# Shaping a minibinder against a bacterial cupin domain

The target is a bacterial cupin type-2 domain-containing protein, and the sequence shown may be just one domain of it.

Target sequence: MRVVMGGDRNSTYGGLFTGQVELEMLNETPADSEPDTARVHFSDGAVTNWHHHPGGQLLFVVSGRGRVGTRDDASISLEPGTLVVAPPDEAHWHGAASGVDCTMLAVTWGTTCWHDEVPDLGG

The binding site is a largely hydrophobic surface of β-strands bordered by loops, and the binder is a 69-residue miniprotein. All structures and outcomes described here come from computation, not from measurement.

Starting binder: RPPRIERTAEDLERELIALAAQGLSMREVAERFRDILADTRPVGDYEPEPVDPTGERAAIVAAYLERVR

Here is the predicted structure of the unmutated complex.
Amino acid sequence: MRVVMGGDRNSTYGGLFTGQVELEMLNETPADSEPDTARVHFSDGAVTNWHHHPGGQLLFVVSGRGRVGTRDDASISLEPGTLVVAPPDEAHWHGAASGVDCTMLAVTWGTTCWHDEVPDLGG
Amino acid sequence: RPPRIERTAEDLERELIALAAQGLSMREVAERFRDILADTRPVGDYEPEPVDPTGERAAIVAAYLERVR
């Protein structure tokens, strides 16, 4: 199954992303204890809103250039080959670096908890 | 020291998908995938960041594992 989520703040996914994001589920999990595995493509600096995962998330940067942030850290640049380990319940955001695309594999435990907050990408 | 295994980005995708399908915890998947990455010589369009003399990227990965110990 392929899911495409995109656009600026549209009502269906209301502020979940800033920019265009395409998501392809690579497996389907029947239970909360099993992770989802998705390939996620962020176009032209697109990023997620702040969120956390009850069971944590792994992000692997496949191509392009990414970025990730937490409440304690400034935006951290991500290169292909980087494995990001997002602990359970830690608020974070991630996506493509400004002006470029990024493709990540996301392995996610639990139902994502969105904070309805756009990250401050600075200036 | 034995030669590292050549892997494309597609090879690494397959490895991670396979690990995620095994009923392992997030910690176990991360640890096993990190071992695969350490034994990988990247080829093709995939170019990992060179040696990290400040340790910042290693610290990001290691920080989670320390928190869940």
């Amino acid at each position: 199954m392929r899911v495409v989520m995109g656009g600026d703040r549209n009502s269906t996914y209301g502020g979940l992303f800033t920019g265009q994001v395409e998501l392809e589920m690579l497996n389907e999990t029947p239970a909360d204890s099993e992770p989802d595995t998705a390939r996620v493509h962020f176009s032209d600096g697109a990023v997620t809103n702040w969120h956390h995962h009850p069971g944590g998330q792994l992000l692997f940067v496949v191509s392009g250039r990414g970025r990730v942030g937490t409440r304690d850290d400034a935006s951290i640049s991500l290169e292909p080959g980087t494995l990001v380990v997002a602990p359970p319940d830690e608020a974070h955001w991630h996506g493509a670096a400004s002006g470029v695309d990024c493709t990540m594999l996301a392995v996610t435990w639990g139902t994502t908890c969105w904070h309805d907050e756009v990250p401050d990408l600075g200036g | 020291r034995p030669p590292r295994i050549e892997r494309t980005a597609e090879d690494l995708e397959r490895e991670l998908i396979a690990l995620a399908a095994q009923g392992l915890s997030m910690r176990e998947v991360a640890e096993r995938f990190r071992d695969i990455l350490a034994d990988t010589r990247p080829v093709g369009d995939y170019e990992p960041e060179p040696v990290d003399p400040t340790g910042e990227r290693a610290a990001i990965v290691a920080a989670y594992l320390e928190r869940v110990r």

At the start, the binder's first helix lays L12, L16 and I17 across target F60, L105, V107 and L26, while its E13 forms a salt bridge with target R39. The second helix sets M26, V29, A30, F33 and L37 against a patch that includes target L58, F60, L83, V85 and W109. Each variant is made from and compared with the incumbent, the best design so far.

## The second helix and the binder's loops

What does T54S do? It is predicted to be tolerated, with no real change. The edit removes a methyl group from a binder loop, and although the pose shifts, neither residue has a lasting contact with the target. A tie leaves the incumbent in place.

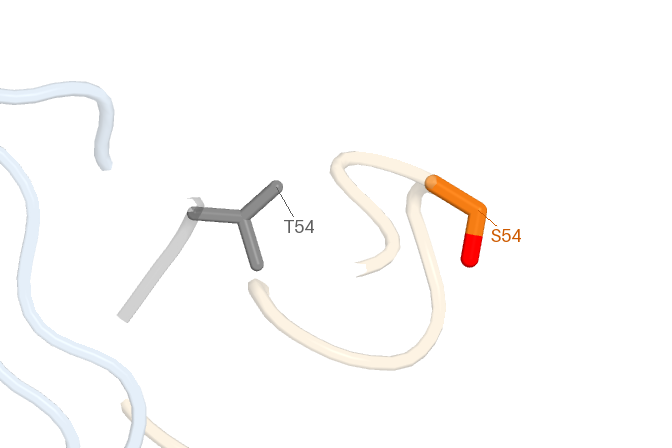
T54S, with the old binder overlaid on the new pose, the old side chain gray and the new one orange; target residues, blue in close-ups, are too distant to appear. These views use one predicted model apiece and draw its polar contacts as dashes; the description keeps to bonds found in a majority of the models.

How does M26Y/Y46P/A62E fare? It scores level with the incumbent. Binder M26 rests against target G56, L58, V85 and W109; tyrosine keeps V85 and W109 but trades the others for P87 and P88. Proline at binder position 46 gives up target P80 and G81, and position 62 makes no stable contact either way. In the shifted pose, the backbone of binder L24 gains a hydrogen bond to target W109, so gains may offset losses.

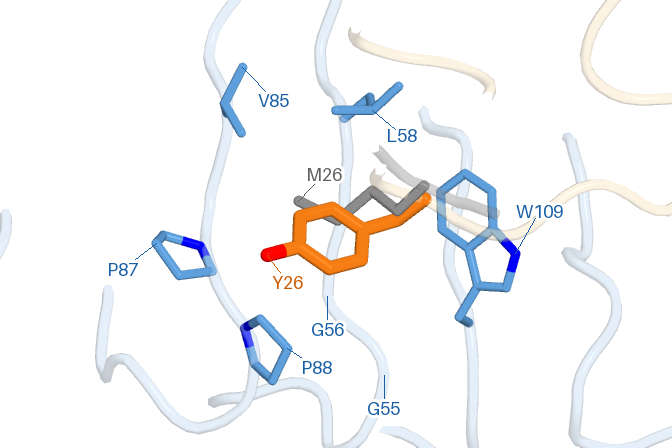
M26Y among target G56, L58, V85, P87, P88 and W109.

What about a smaller, polar side chain there, M26N? Computed binding holds steady. Asparagine keeps only target W109 from methionine's packing partners, but it hydrogen-bonds to the backbone of target Q57. The pose shifts, and the bond from binder L24 to target W109 appears again. Polar contacts plausibly make up for the lost hydrophobic ones.

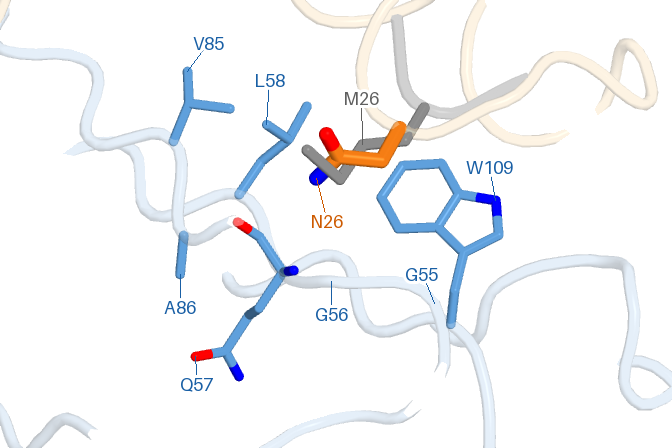
M26N beside target G56, Q57, L58, V85 and W109.

What follows from L37P? This edit is also predicted to be tolerated. Binder position 37 loses its contact with target F60, and as the pose shifts, binder L16 leaves target V107. Meanwhile binder A9 settles against target F60, V62 and P80, which may compensate.

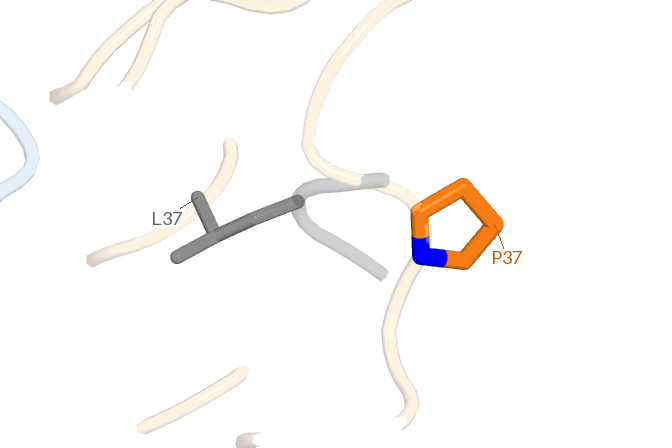
L37P, with the old binder overlaid on the new pose and no target residue near enough to draw.

Where does F33L/E56I/Y64W land? It scores below the incumbent. Binder F33 spans target F60 and L83, whereas leucine reaches only L83. Tryptophan at 64 loses the tyrosine's contact with target P87, and isoleucine at 56 only grazes target T70 and D73. The shifted pose adds contacts along the first helix but pulls binder A30 off target L58 and binder L37 off target F60. A loosened second helix is a possible cause, though no single edit can be blamed.

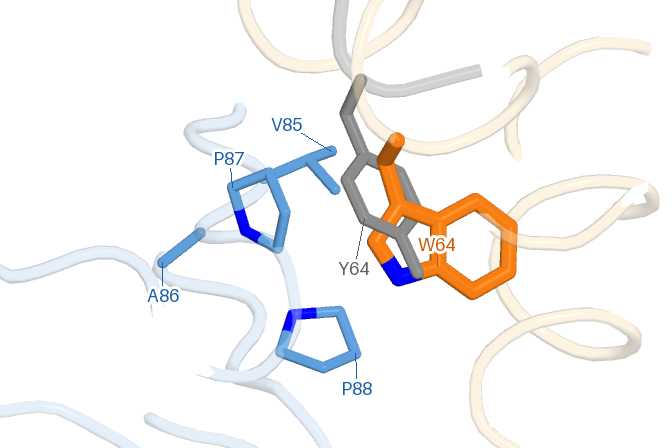
Y64W near target V85, A86, P87 and P88.

## The strand surface around target V107 and L58

What happens with A20W? Computed binding goes down sharply. Binder A20 lightly touches target P35, T37 and V107, and with tryptophan there the binder can no longer be placed reliably. The likely reason is that the bulky indole does not fit between the helix and the target.

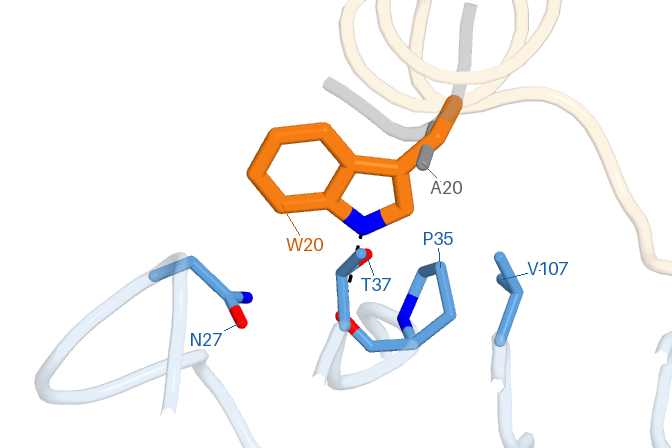
A20W with target N27, P35, T37 and V107.

How does L24Y/A30K/F33S compare? The combination is predicted to be damaging, and the binder adopts a different pose. Binder position 24 goes from brushing target W109 to making a backbone hydrogen bond with it. Lysine at 30 lies against target V85, where alanine met L58. Serine at 33 loses target F60 and scarcely reaches L83, so removing the aromatic ring is again a suspect, though it is not tested alone.

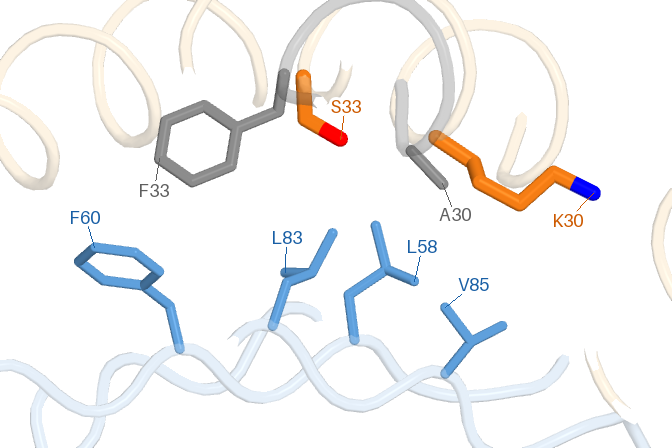
A30K and F33S facing target L58, F60, L83 and V85.

## The target's strand edge and the binder's first helix

What comes of E49Q/P53L/Y64M? Computed binding goes up, and this variant becomes the incumbent. Binder E49 and P53 had no persistent target contacts. In the shifted pose, binder Q49 makes backbone-to-backbone hydrogen bonds with target G81 and L83, and it both touches and hydrogen-bonds to target T82. Binder L53 pairs its backbone with target V85 and nestles among target V68, T70, V84, V85, A86 and H92. Methionine at 64 lets go of target P87.

This pattern suggests a binder strand pairing with an exposed edge of the target's sheet. Proline lacks a backbone NH, so replacing it could help, but the three edits share the credit and are all carried forward.

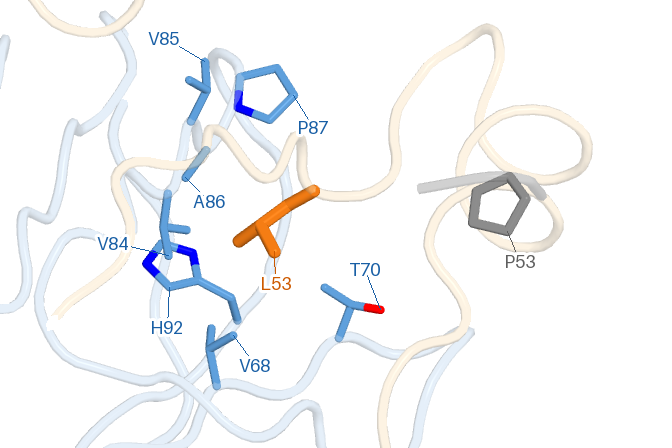
P53L, with the old binder overlaid on the new pose, among target V68, T70, V84, V85, A86 and H92.

What does E13L/L16A/A58R do to this incumbent? It scores far below it, with no dependable pose. In the incumbent, binder E13 pairs with target R39 and lies against V62 and L105, binder L16 covers target F60, L105 and V107, and binder A58 has no regular partner. Removing a salt bridge and a hydrophobic anchor together could unseat the first helix, although the new arginine may also contribute.

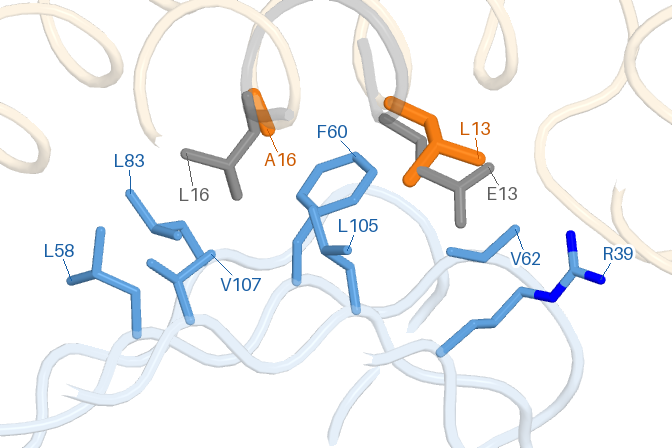
E13L and L16A with target R39, F60, V62, L105 and V107.

What is the effect of L53Y? Computed binding is essentially unchanged, and leucine stays. Tyrosine loses the leucine's hydrophobic cluster and its backbone bond to target V85, and merely skims target I76. The contacts do not explain the tie, which cautions against crediting the earlier gain to the leucine side chain.

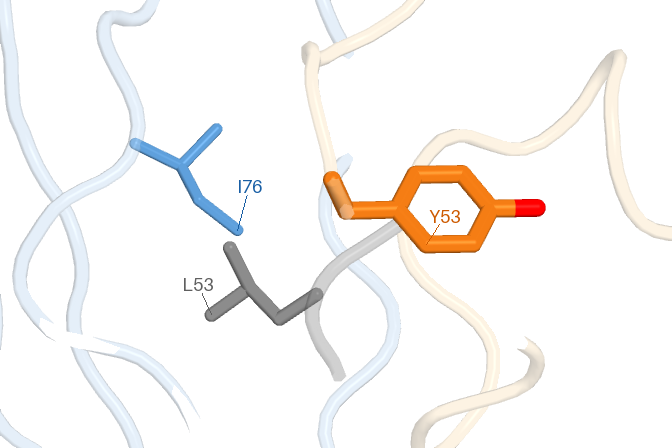
L53Y near target I76, with the old binder overlaid on the new pose.

And L16A by itself? It is predicted to be damaging. Alanine still meets target L105 but falls short of F60 and V107. The pose shifts, binder E13 and I17 change packing partners, and binder L24 loses its bond to target W109. Leucine's reach appears to matter on this hydrophobic surface. The drop is smaller than with E13L/L16A/A58R, suggesting that at least one of the other edits added to that loss.

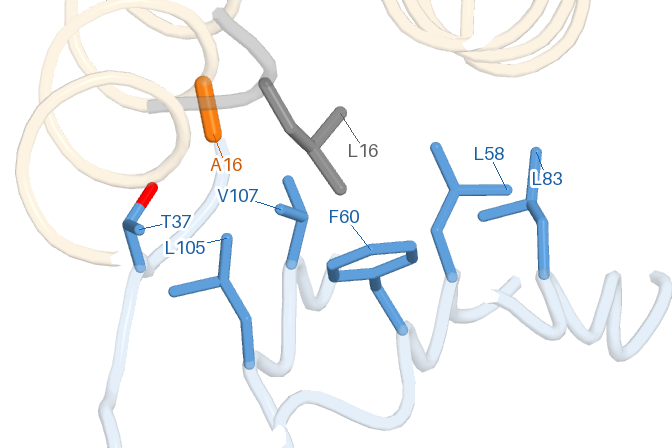
L16A facing target L58, F60, L83, L105 and V107.

How does P50V turn out? It scores above the incumbent and takes its place. Binder P50 only brushes target L83, and valine only brushes L83 and V85. Some interactions even disappear, including hydrogen bonds from binder E47 to target P80 and from binder Q49 to target T82, so contacts do not account for the gain. One inference is that valine, which favors β-structure, supports the binder's strand better than proline.

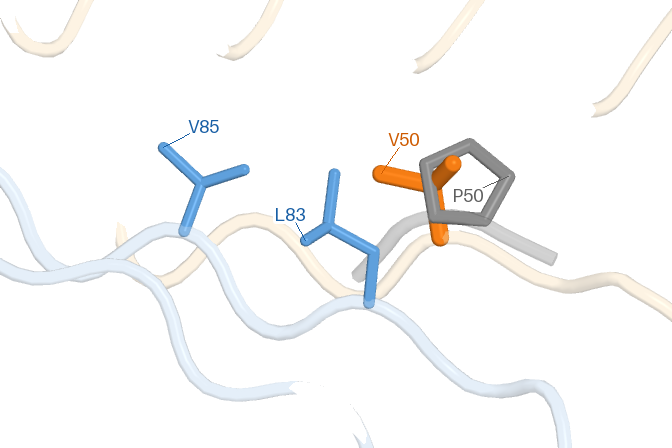
P50V alongside target L83 and V85.

## The helical face and its rim

What results from L12Q/S25G/A30T? Computed binding goes down. Glutamine at binder position 12 still lies on target F60, and glycine at 25 stays in light contact with target W109 while also grazing target S33. Threonine at 30 keeps target L58 and adds V85, which binder M26 loses. These modest changes offer no clear explanation. A polar amide against an aromatic ring, or a more flexible loop, might be responsible.

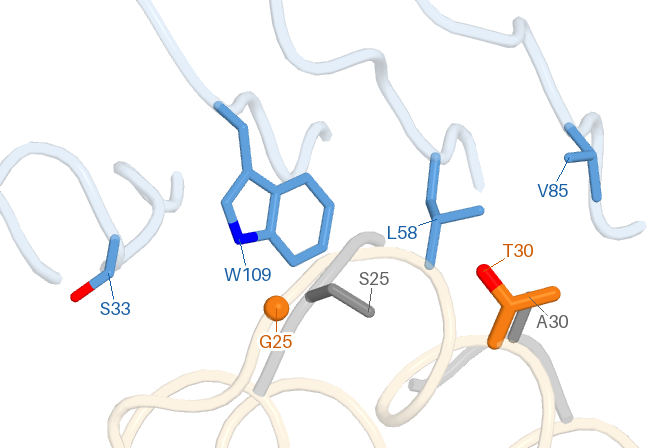
A30T and S25G with target S33, L58, V85 and W109.

Where does A20I/F33Y/L37R stand? It scores below the incumbent. Isoleucine at binder position 20 adds target W109 to alanine's contact with V107. Tyrosine at 33 retains target F60 and L83 and hydrogen-bonds to the backbone of target G81, while arginine at 37 loses leucine's faint contact with target F60 and L83. Elsewhere, binder L16, I17 and L24 part from target V107, L26 and W109, respectively. Extra bulk at 20 may lift the first helix, which would fit A20W, but this variant does not isolate it.

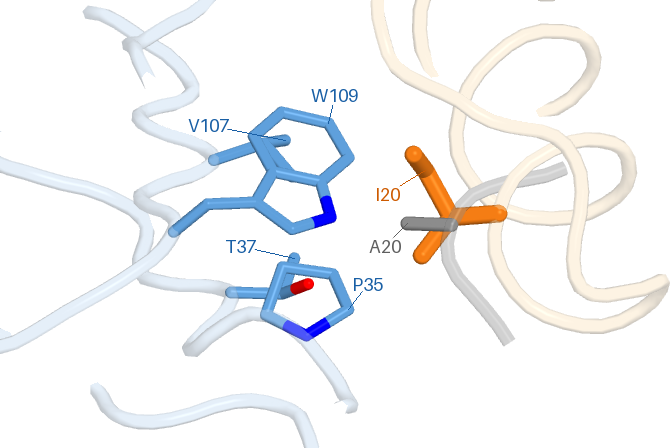
A20I beside target P35, T37, V107 and W109.

What does E10D/M26E/V50K bring? It is predicted to be severely damaging. The shorter aspartate at binder position 10 no longer reaches target V62, and lysine at 50 loses valine's light touch on target L83 and V85. Glutamate at 26 keeps target G56, L58 and W109 and bonds to the Q57 backbone, but drops V85 and P87. Binder D52 also leaves target V85. Since neutral asparagine was tolerated at 26 in the starting design, burying a charge there may be costly, as may disturbing the strand at 50.

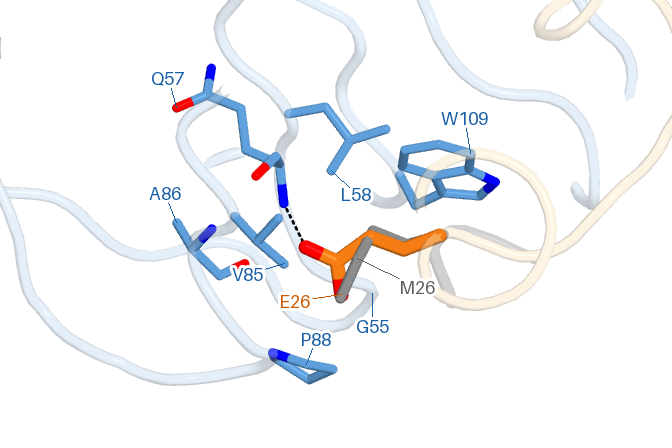
M26E among target Q57, L58, V85, P88 and W109.

How does T54S behave in this background? The variant scores about the same, and the incumbent keeps its threonine. Binder position 54 now sits against target P87, and serine preserves that contact, so the methyl group seems dispensable.

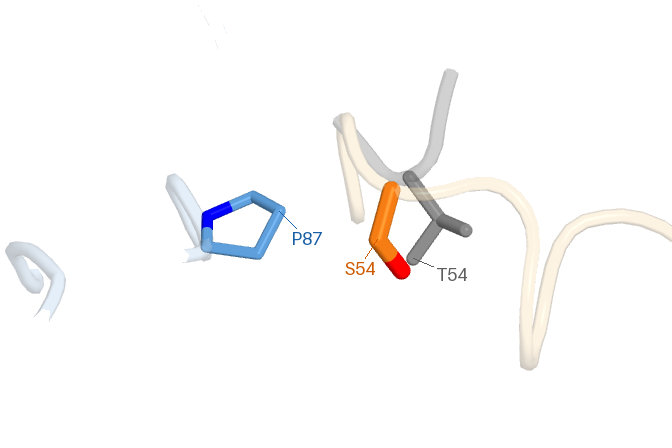
T54S next to target P87.

## The whole interface

The best design overall carries E49Q/P50V/P53L/Y64M. It scores far above the start, and its interface is predicted with confidence.

Final binder: RPPRIERTAEDLERELIALAAQGLSMREVAERFRDILADTRPVGDYEPQVVDLTGERAAIVAAMLERVR

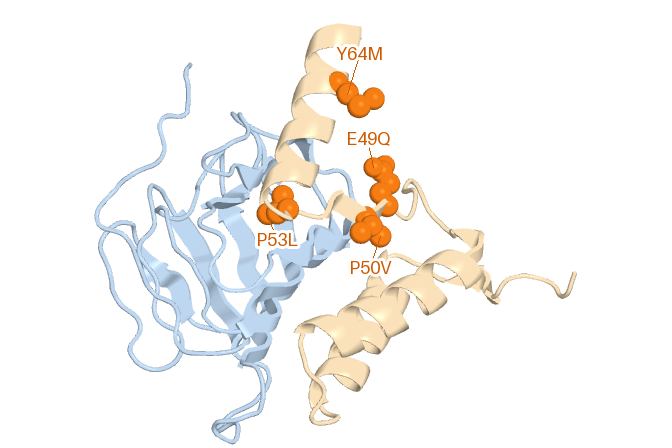
The final complex, with the target pale blue, the binder pale orange and the side chains that differ from the start as orange spheres.

The predictions favor a binder that covers the target's hydrophobic strands with two helices and pairs a strand along their edge. On the first helix, they favor a long aliphatic side chain at 16 for target F60, L105 and V107, a small residue at 20, and probably an acid at 13 opposite target R39. On the second, an aromatic ring at 33 over target F60 and L83 looks useful, though that evidence comes from combined edits. Binder position 26 accepts methionine, tyrosine or asparagine in the starting design.

Along the edge, the predictions favor backbone hydrogen bonds from binder Q49, V51 and L53 to target G81, L83 and V85, with valine in place of proline at binder position 50 and either leucine or tyrosine at 53. They argue against bulk at binder position 20 and a shortened side chain at 16, and more tentatively against charge at 26 or 50.